# Replacements in a helical minibinder against a lipoprotein-releasing ABC transporter protein

The target was an ABC transporter-type lipoprotein-releasing protein from Betaproteobacteria, possibly a single domain of it. No binder here was made or tested; all structures and binding effects are predictions.

Target: MNKSMILNLIDLSKVYAGLDTPILNKINLCLFQGENIAITGVSGSGKSTLLHLMAGLDIPSKGSVEIDNKNLATLNQSQLAVMRNVLIGFVYQAHHLLPDFTALENILMPLIIKGGSYEQGRNQALKILKTLGLTKRAEHYPHQLSGGEKQRVAIGRALITEPKLILADEPTGNLDHKNAKLVFEMFLELADELKSSIVLVTHDLALARKMKKIYYLNEGTINSR

Starting design: MEDELILEFFEENPDKYKKLIKLMKKFFEMYEKIVINGNYTPEELKELRELFKELVELIDEAWDEFDDYVEEVRKRRKKR

Computed backbone of the complex, before any changes:
């Protein structure tokens, strides 16, 4: 089976206006569908900036980002938003759940944007809630959920579209150690079932070691370990 | 990506689904802004809630018409 390239960073650099030192300098990275990587580094090393560039949420100063063999520079903002909704699942450290929507509705949001059947989307969301151990929480609002349950809903939201690429930024960083382990293992099991590729950004080496490849981001450059 | 027929369906009927496409775009922009930034006003959340309700109804209607479209495409391909 030929594996397609899902992510390609080509001499990727980022310099913010008014600064003379790039936060990212000539990053080269290639990821094939189904592969999982971790990017580690200290706080402020540019890890979140790198994820935002990968998702087309920010524009590189030099170089390029390719998702599914499409150079993001060729896409307008509407096309980038569609690409993010269809191809990318994003798991943030803060859950960012919408407080006036139930767990089920929060998970459904990306499917509504995608334009699929509401009934099929609802059934998909209920299935993912069952896998997340949240069947009885489907109609609960975020204030009725624990921190670990909120993060599981956010993971469901990120995975409901069956994305080819999952971008995770410290996905269990706000959870205690016991909940962090449980939630992260559940995340990995779901992503593996979907055959999604993962880019995990974390400073936690125990989580990074669960990925097949580990890169270290330091002073704007990336090195494999 | 998406089913080729679904994309073709919306592109062949732009005037018919102009409202749906416009609302989906507006909802999408608001949703992404709120979810990515984690910031919202009560007014934005209320508007997003109303858009969600309206979109669910319009998408269900469009989905029924999409099924009919698929059947029409299949009939045309058999005749050719």
């Amino acid at each position: 089976m030929n594996k397609s390239m899902i992510l390609n960073l080509i001499d990727l650099s980022k310099v913010y206006a008014g600064l003379d030192t790039p936060i990212l300098n000539k990053i080269n990275l290639c990821l094939f569908q189904g592969e999982n990587i971790a990017i580690t580094g200290v706080s402020g090393s540019g890890k979140s900036t790198l994820l935002h560039l990968m998702a087309g949420l920010d524009i590189p100063s030099k170089g390029s980002v390719e998702i599914d063999n499409k150079n993001l520079a060729t896409l307008n903002q509407s096309q980038l938003a569609v690409m993010r909704n269809v191809l990318i699942g994003f798991v943030y450290q803060a859950h960012h759940l919408l407080p006036d929507f139930t767990a089920l509705e929060n998970i459904l949001m990306p499917l509504i944007i995608k334009g699929g059947s509401y009934e099929q989307g609802r059934n998909q969301a209920l299935k993912i809630l069952k896998t997340l151990g949240l069947t009885k929480r489907a109609e609960h609002y975020p204030h009725q959920l624990s921190g670990g349950e909120k993060q599981r809903v956010a993971i469901g939201r990120a995975l409901i579209t069956e994305p080819k690429l999952i971008l995770a930024d410290e996905p269990t960083g706000n959870l205690d150690h016991k909940n962090a382990k449980l939630v992260f293992e559940m995340f990995l099991e779901l992503a593996d079932e979907l055959k999604s590729s993962i880019v995990l950004v974390t400073h936690d080496l125990a989580l990074a070691r669960k990925m097949k490849k580990i890169y270290y981001l330091n002073e704007g450059t990336i090195n494999s370990r | 990506m998406e089913d080729e027929l679904i994309l073709e369906f919306f592109e062949e009927n732009p005037d018919k689904y102009k409202k749906l496409i416009k609302l989906m775009k507006k909802f999408f922009e608001m949703y992404e802004k709120i979810v990515i930034n984690g910031n919202y006003t009560p007014e934005e959340l209320k508007e997003l809630r109303e858009l969600f309700k309206e979109l669910v109804e319009l998408i269900d209607e469009a989905w029924d018409e999409f099924d009919d479209y698929v059947e029409e495409v299949r009939k045309r391909r058999k005749k050719r």

The 80-residue binder sat on the target through its second and third helices. Binder Phe27, Tyr31 and Phe52 gathered around Met109 on a hydrophobic target helix, while the rest of helix 3 stretched between the target's Leu98–Phe101 and Gly115–Ser117 loops. Salt bridges joined binder Glu32 to target Arg84, and binder Arg49 to target Glu105. Each mutant was built from, and compared with, the best design so far.

## 1. F52Y + I59L

Binder Phe52 lay against target Phe101, Glu105, Met109 and Ile112, and Ile59 against Ile112 and Gly115. After F52Y + I59L, the binder was predicted to bind tighter, and both were kept. Tyr52 gave up Ile112, while Leu59 retained its partners. The contacts did not explain the gain.

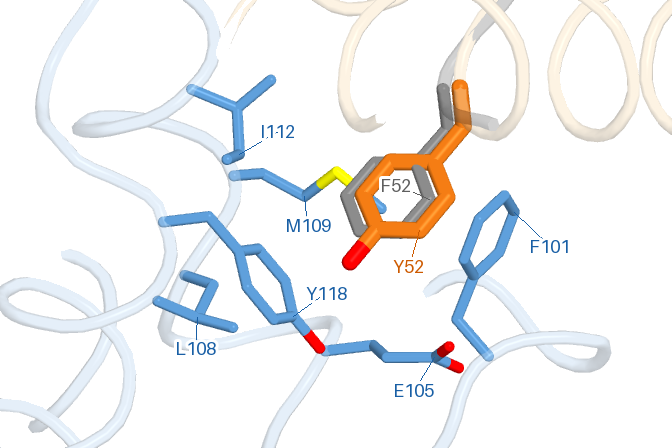
F52Y near target Phe101, Glu105 and Met109, with the old side chain gray, the new one orange and target residues blue. These views use one predicted model apiece and draw its polar contacts as dashes; the text counts only contacts that most of the models share.

## 2. I36T + R49L

Binder Ile36 touched target Leu57; Arg49 rested on target Phe101 and paired with Glu105. Basically, the pair pushed predicted binding far downward. The mutant could not be placed reliably on the target. Losing hydrophobic surface at 36, positive charge at 49, or both may have been responsible.

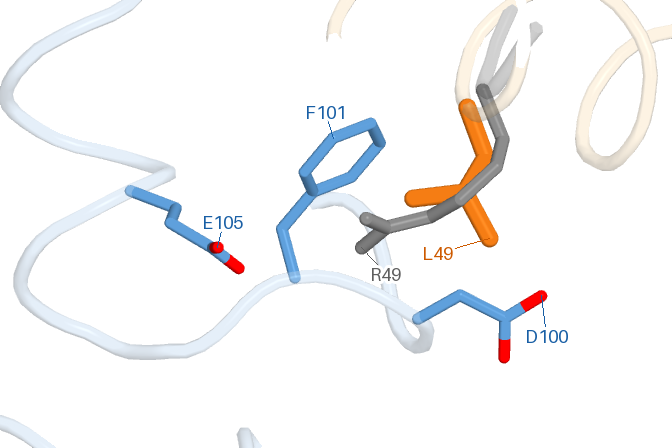
R49L near target Asp100, Phe101 and Glu105.

## 3. V35A + Y52F + L55F + D60N

Binder Val35 made a backbone hydrogen bond to target His96. Tyr52 covered target Phe101, Glu105 and Met109, Leu55 met Ile112, and Asp60 grazed Tyr118. These replacements weakened predicted binding. Most contacts survived, but Phe52 missed Glu105 and binder Met24 left target Gly115. Tyrosine may have suited this partly polar spot better, though the reversal was not tested alone.

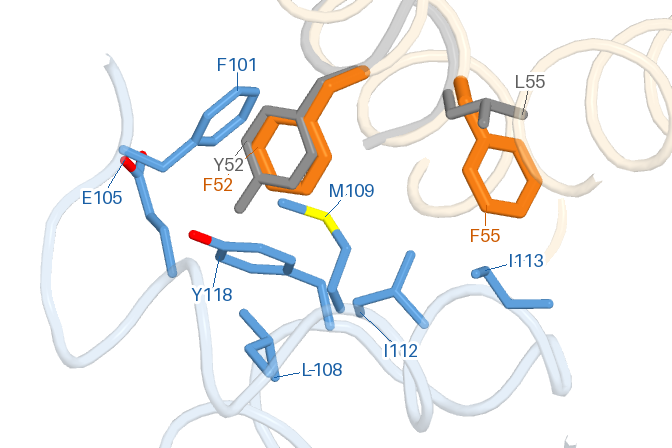
Y52F and L55F near target Phe101, Met109 and Ile112.

## 4. V35S + Y40W + L45Y + D60F

Binder Val35 bonded to target His96, Tyr40 and Leu45 shared Pro99, Leu45 also reached Asp100, and Asp60 skimmed Tyr118. After these replacements, the binder was expected to bind far more loosely. No dependable binding position emerged. Two enlarged side chains might have crowded the target's Pro99 loop together, but that remained a guess.

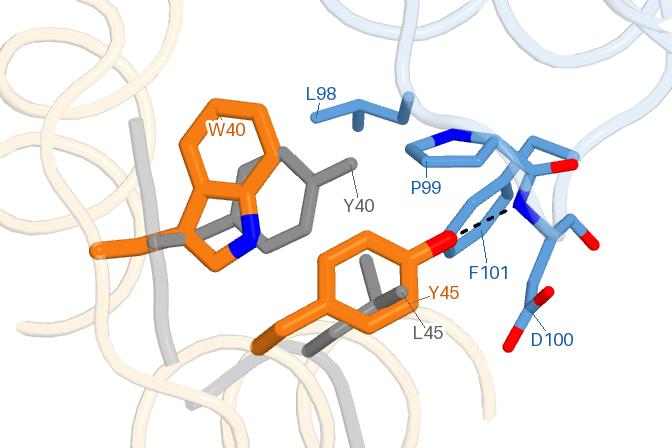
L45Y and Y40W near target Leu98, Pro99 and Asp100.

## 5. E32L + N37D + L45I

Binder Glu32 paired with target Arg84, Asn37 brushed His96, and Leu45 lay on Pro99 and Asp100. Basically, this trio pushed predicted binding downward. Asp37 and Ile45 kept the same partners, and binder Val35 gained target Arg157. Leu32 hardly reached Arg84, making the lost salt bridge a plausible cost.

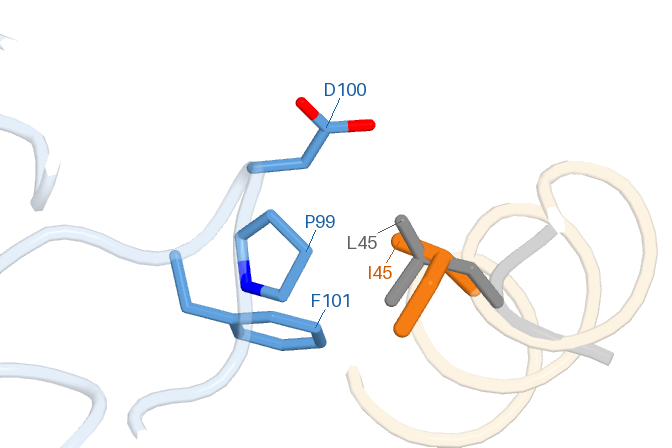
L45I near target Pro99, Asp100 and Phe101.

## 6. F28Q + R49K + W63Y

Binder Phe28 touched target Ala81, Val82, Asn85 and Ile113, and Arg49 held Phe101 and Glu105. Trp63 lay over target Gly116 and Ser117, bonding to Gly115's backbone. The combination improved predicted binding and was carried forward. Gln28, Lys49 and Tyr63 added hydrogen bonds to the target backbone at Ala81, Asp100 and Ser117, respectively, and the salt bridge survived. Satisfying exposed backbone groups may have outweighed the packing lost at 28.

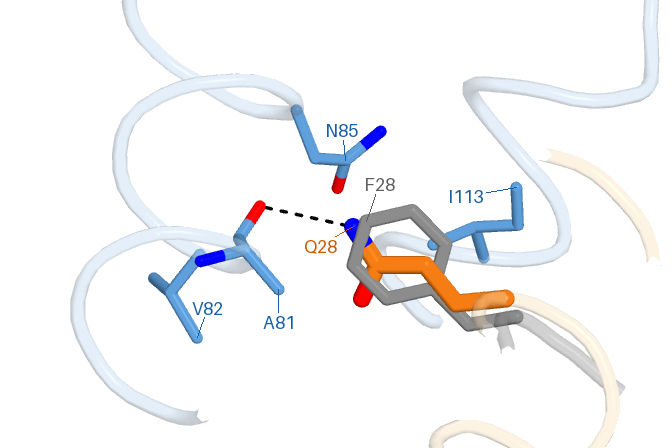
F28Q near target Ala81, Val82, Asn85 and Ile113.

## 7. I34T + L45F + L59M + Y63R

Binder Ile34 touched target Leu98, Leu45 spanned Pro99–Phe101, Leu59 met Ile112 and Gly115, and Tyr63 gripped Gly115–Ser117. After these replacements, the binder was predicted to bind much more loosely. Thr34 withdrew from Leu98 as Phe45 shifted toward it, Met59 lost Ile112, and Arg63 found no lasting partner. Releasing the target's glycine-rich loop probably contributed.

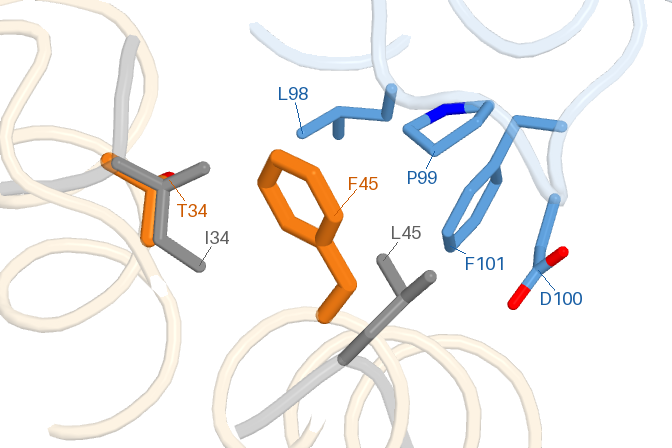
L45F and I34T near target Leu98, Pro99 and Phe101.

## 8. M1S + L45Y + V70K

Binder Met1 and Val70 had no stable target contacts, while Leu45 lay along target Pro99–Phe101. Basically, these replacements pushed predicted binding nowhere, and none was kept. Ser1 and Lys70 stayed unengaged. Tyr45 reached Leu98 and bonded to Asp100's backbone, while binder Lys49 traded that same bond for a salt bridge to Asp100, so the changes may have cancelled. L45Y alone therefore seemed unlikely to explain mutant 4.

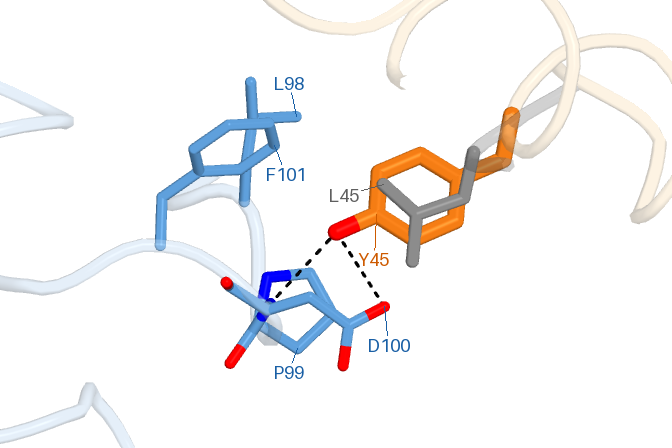
L45Y near target Leu98, Pro99, Asp100 and Phe101.

## 9. N37R + E44D + L48I + D60K

Binder Asn37 grazed target His96, Glu44 had no steady partner, Leu48 touched Leu98, and Asp60 brushed Tyr118. This set improved predicted binding and became the best design so far. Arg37 reached target Leu57 and bonded to its backbone, Lys60 lay against Tyr118, and binder Ile36 gained Phe90 and Tyr92. Asp44 stayed unengaged and Ile48 loosened. The longer side chains at 37 and 60 may have helped by extending the interface.

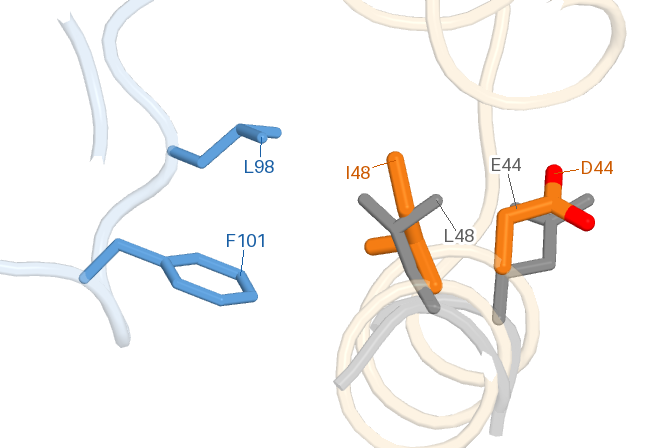
L48I and E44D, with target Leu98 and Phe101.

## 10. Q28I + Y31H + L59D + Y63W

Binder Gln28 bonded to target Ala81, Tyr31 covered Met109, Ile113 and Arg157, Leu59 met Ile112 and Gly115, and Tyr63 held Gly115–Ser117. After these replacements, the binder was expected to bind far more loosely. Ile28 and Trp63 made no hydrogen bonds to the target, His31 kept only Ile113, and Asp59 disengaged. Polar side chains at 31 and 59 probably matched the hydrophobic helix poorly.

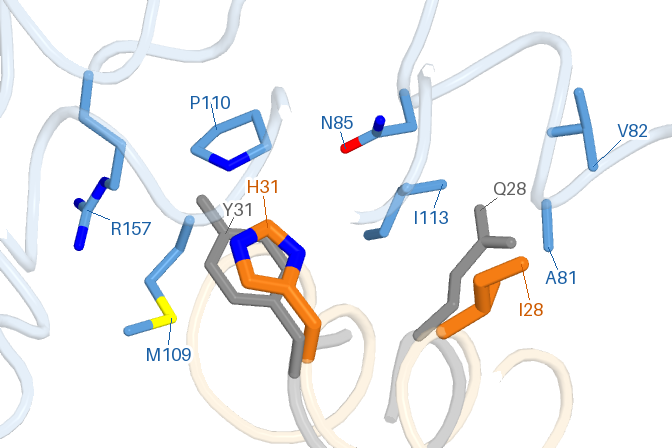
Y31H and Q28I near target Ala81, Met109 and Ile113.

## 11. F27Y + I34A + V35W + Y63H

Binder Phe27 touched target Met109 and Ile113, Ile34 and Val35 shared Leu98, and Tyr63 held Gly115–Ser117. Basically, this set pushed predicted binding downward. Tyr27 gained a hydrogen bond to Met109's backbone, and His63 still bonded to the loop. However, Ala34 scarcely reached Leu98, and Trp35 met Phe90 while binder Ile36 lost Phe90 and Tyr92. The tryptophan may have displaced its neighbor.

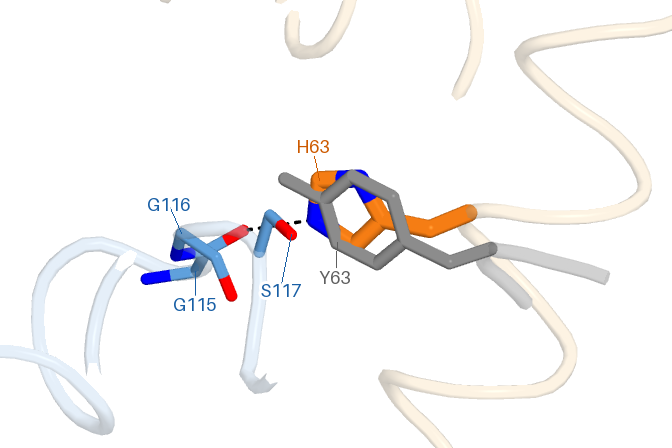
Y63H near target Gly115, Gly116 and Ser117.

## 12. Q28Y + V56L + L59Y

Binder Gln28 touched target Ala81 and Ile113, Val56 met Ile112 and Tyr118, and Leu59 met Ile112 and Gly115. These replacements weakened predicted binding. Tyr28 kept the Ala81 hydrogen bond and Tyr59 added one to Gly116. Yet binder Leu55 and Leu56 both lost Ile112, and Tyr63 lost its Gly115 bond, suggesting that added bulk unsettled helix 3.

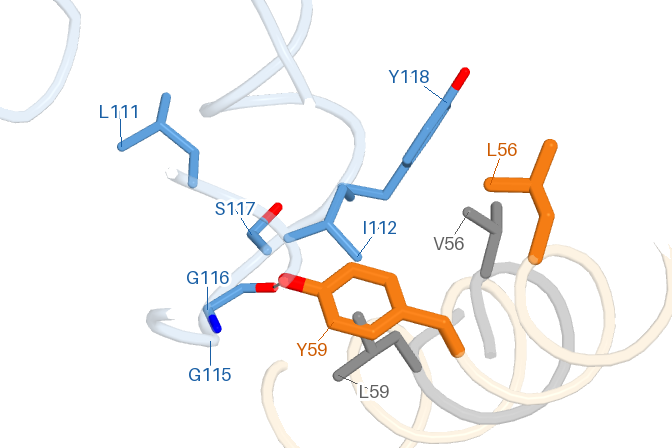
L59Y and V56L near target Ile112, Gly115 and Tyr118.

## 13. V35A + I36W + I48T + Y52Q

Binder Val35 held target His96 and Leu98, and Ile36 touched Leu57, Phe90 and Tyr92. Ile48 grazed target Leu98 and Phe101, while Tyr52 covered Phe101 and Met109. After these replacements, the binder was predicted to bind much more loosely. Trp36 reached Arg84 and Ile88 and Thr48 met Phe101, but Ala35 lost the His96 bond and Gln52 lost Met109. New contacts at the edge apparently could not offset thinner central packing.

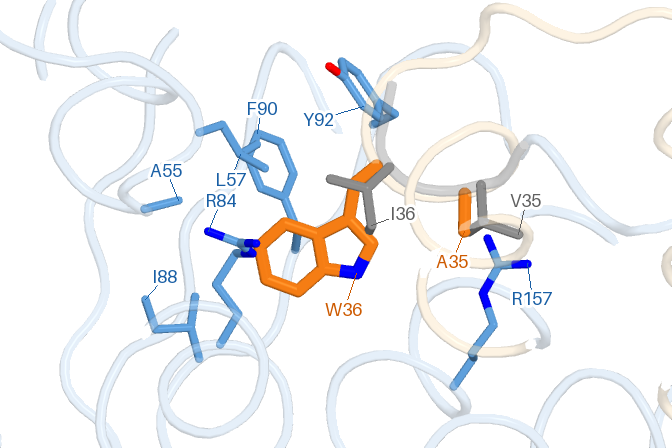
I36W and V35A near target Leu57, Phe90 and Tyr92.

## 14. Q28W + I36F + L59H

Binder Gln28 touched target Ala81 and Ile113, Ile36 met Leu57, Phe90 and Tyr92, and Leu59 met Ile112 and Gly115. Basically, the three pushed predicted binding sharply downward. Trp28 added Asn85 and Pro110, Phe36 traded Leu57 for Arg84, and His59 bonded to Gly116. Meanwhile, binder Tyr31, Val56 and Tyr63 each lost an interaction, perhaps because the new rings shifted the fit.

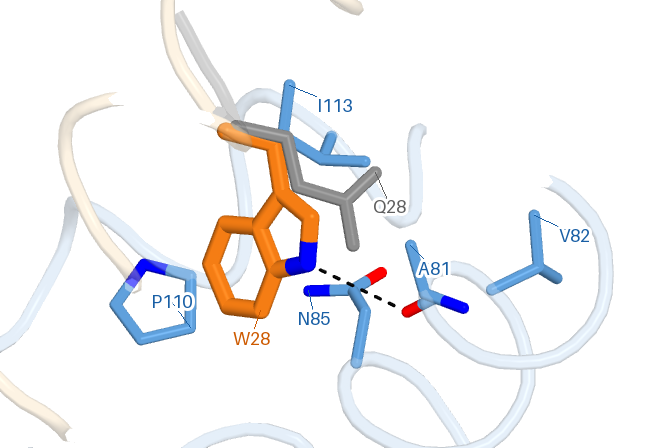
Q28W near target Ala81, Asn85, Pro110 and Ile113.

## 15. E32D + Y52G + K60L

Binder Glu32 paired with target Arg84, Tyr52 covered Phe101 and Met109, and Lys60 touched Tyr118. These replacements greatly weakened predicted binding. Asp32 and Leu60 kept their partners, but Gly52 hardly reached Phe101, and binder Val56 and Leu59 lost target Ile112. Glycine probably left a cavity and may have destabilized helix 3.

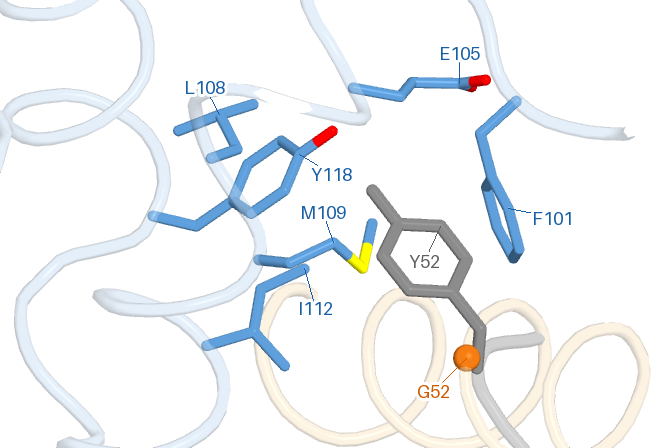
Y52G near target Phe101, Met109 and Ile112.

## 16. L5I + M24I + Y31F + D64G

Binder Leu5 and Asp64 had no stable target contacts, Met24 touched target Gly115, and Tyr31 covered Met109, Ile113 and Arg157. After these replacements, the binder was predicted to bind tighter, and all were kept. Ile24 moved onto Ile113 and Phe31 added Pro110, plausibly improving hydrophobic packing. Ile5 and Gly64 stayed unengaged, but binder Glu65 gained hydrogen bonds to target Ser117 and Tyr118, perhaps because glycine freed its loop.

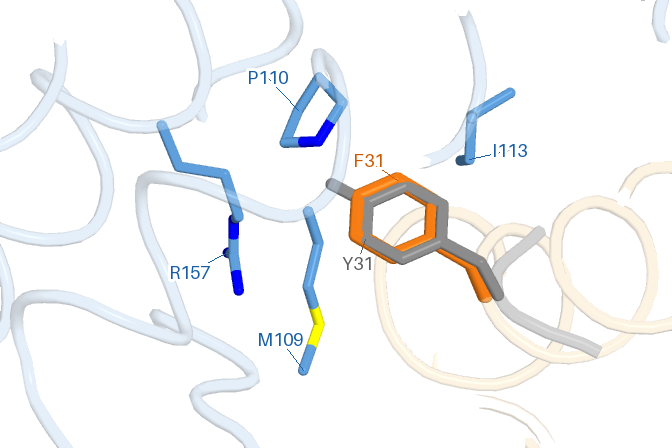
Y31F near target Met109, Pro110, Ile113 and Arg157.

## The best design

Mutant 16, which also carried the replacements of mutants 1, 6 and 9, was the best overall. Its predicted binding far exceeded the starting design's, and its interface was modelled with confidence.

Final design: MEDEIILEFFEENPDKYKKLIKLIKKFQEMFEKIVIRGNYTPEDLKEIKELYKELVELLKEAYGEFDDYVEEVRKRRKKR

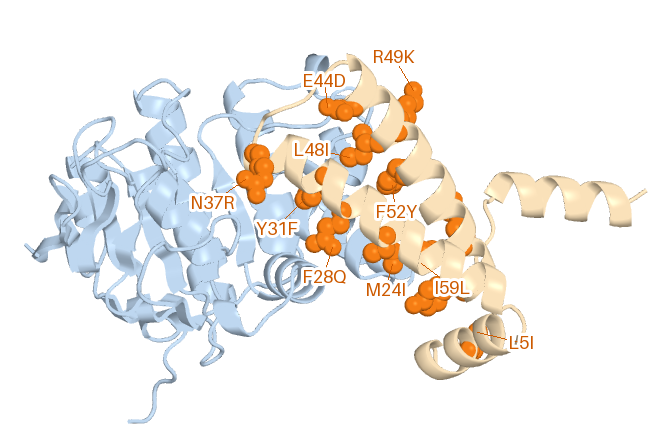
The final complex, with the target pale blue, the binder pale orange and side chains differing from the start as orange spheres.

## What this target wants

Because replacements came in groups, individual preferences remained inferences. The predictions favored hydrophobic cover for target Met109, Ile112 and Ile113: aromatic rings at binder positions 27, 31 and 52, and aliphatic side chains at 24, 55, 56 and 59. They also favored binder Ile34 and Val35 near the target's His96–Leu98 loop, and Ile36 against target Phe90 and Tyr92.

Around that core, they favored polar side chains reaching the target's backbone: Gln28 to Ala81, Arg37 to Leu57, Tyr63 to Gly115, and Glu65 to Tyr118 and Glu119. An acid at binder position 32 suited target Arg84, and lysines at 49 and 60 suited target Asp100–Phe101 and Tyr118, respectively.

The predictions argued against shrinking position 52, replacing Val35 or Ile36, and putting a charge or ring at 59. Larger rings often added contacts while their neighbors lost them, so the favored designs extended the rim while preserving the central packing.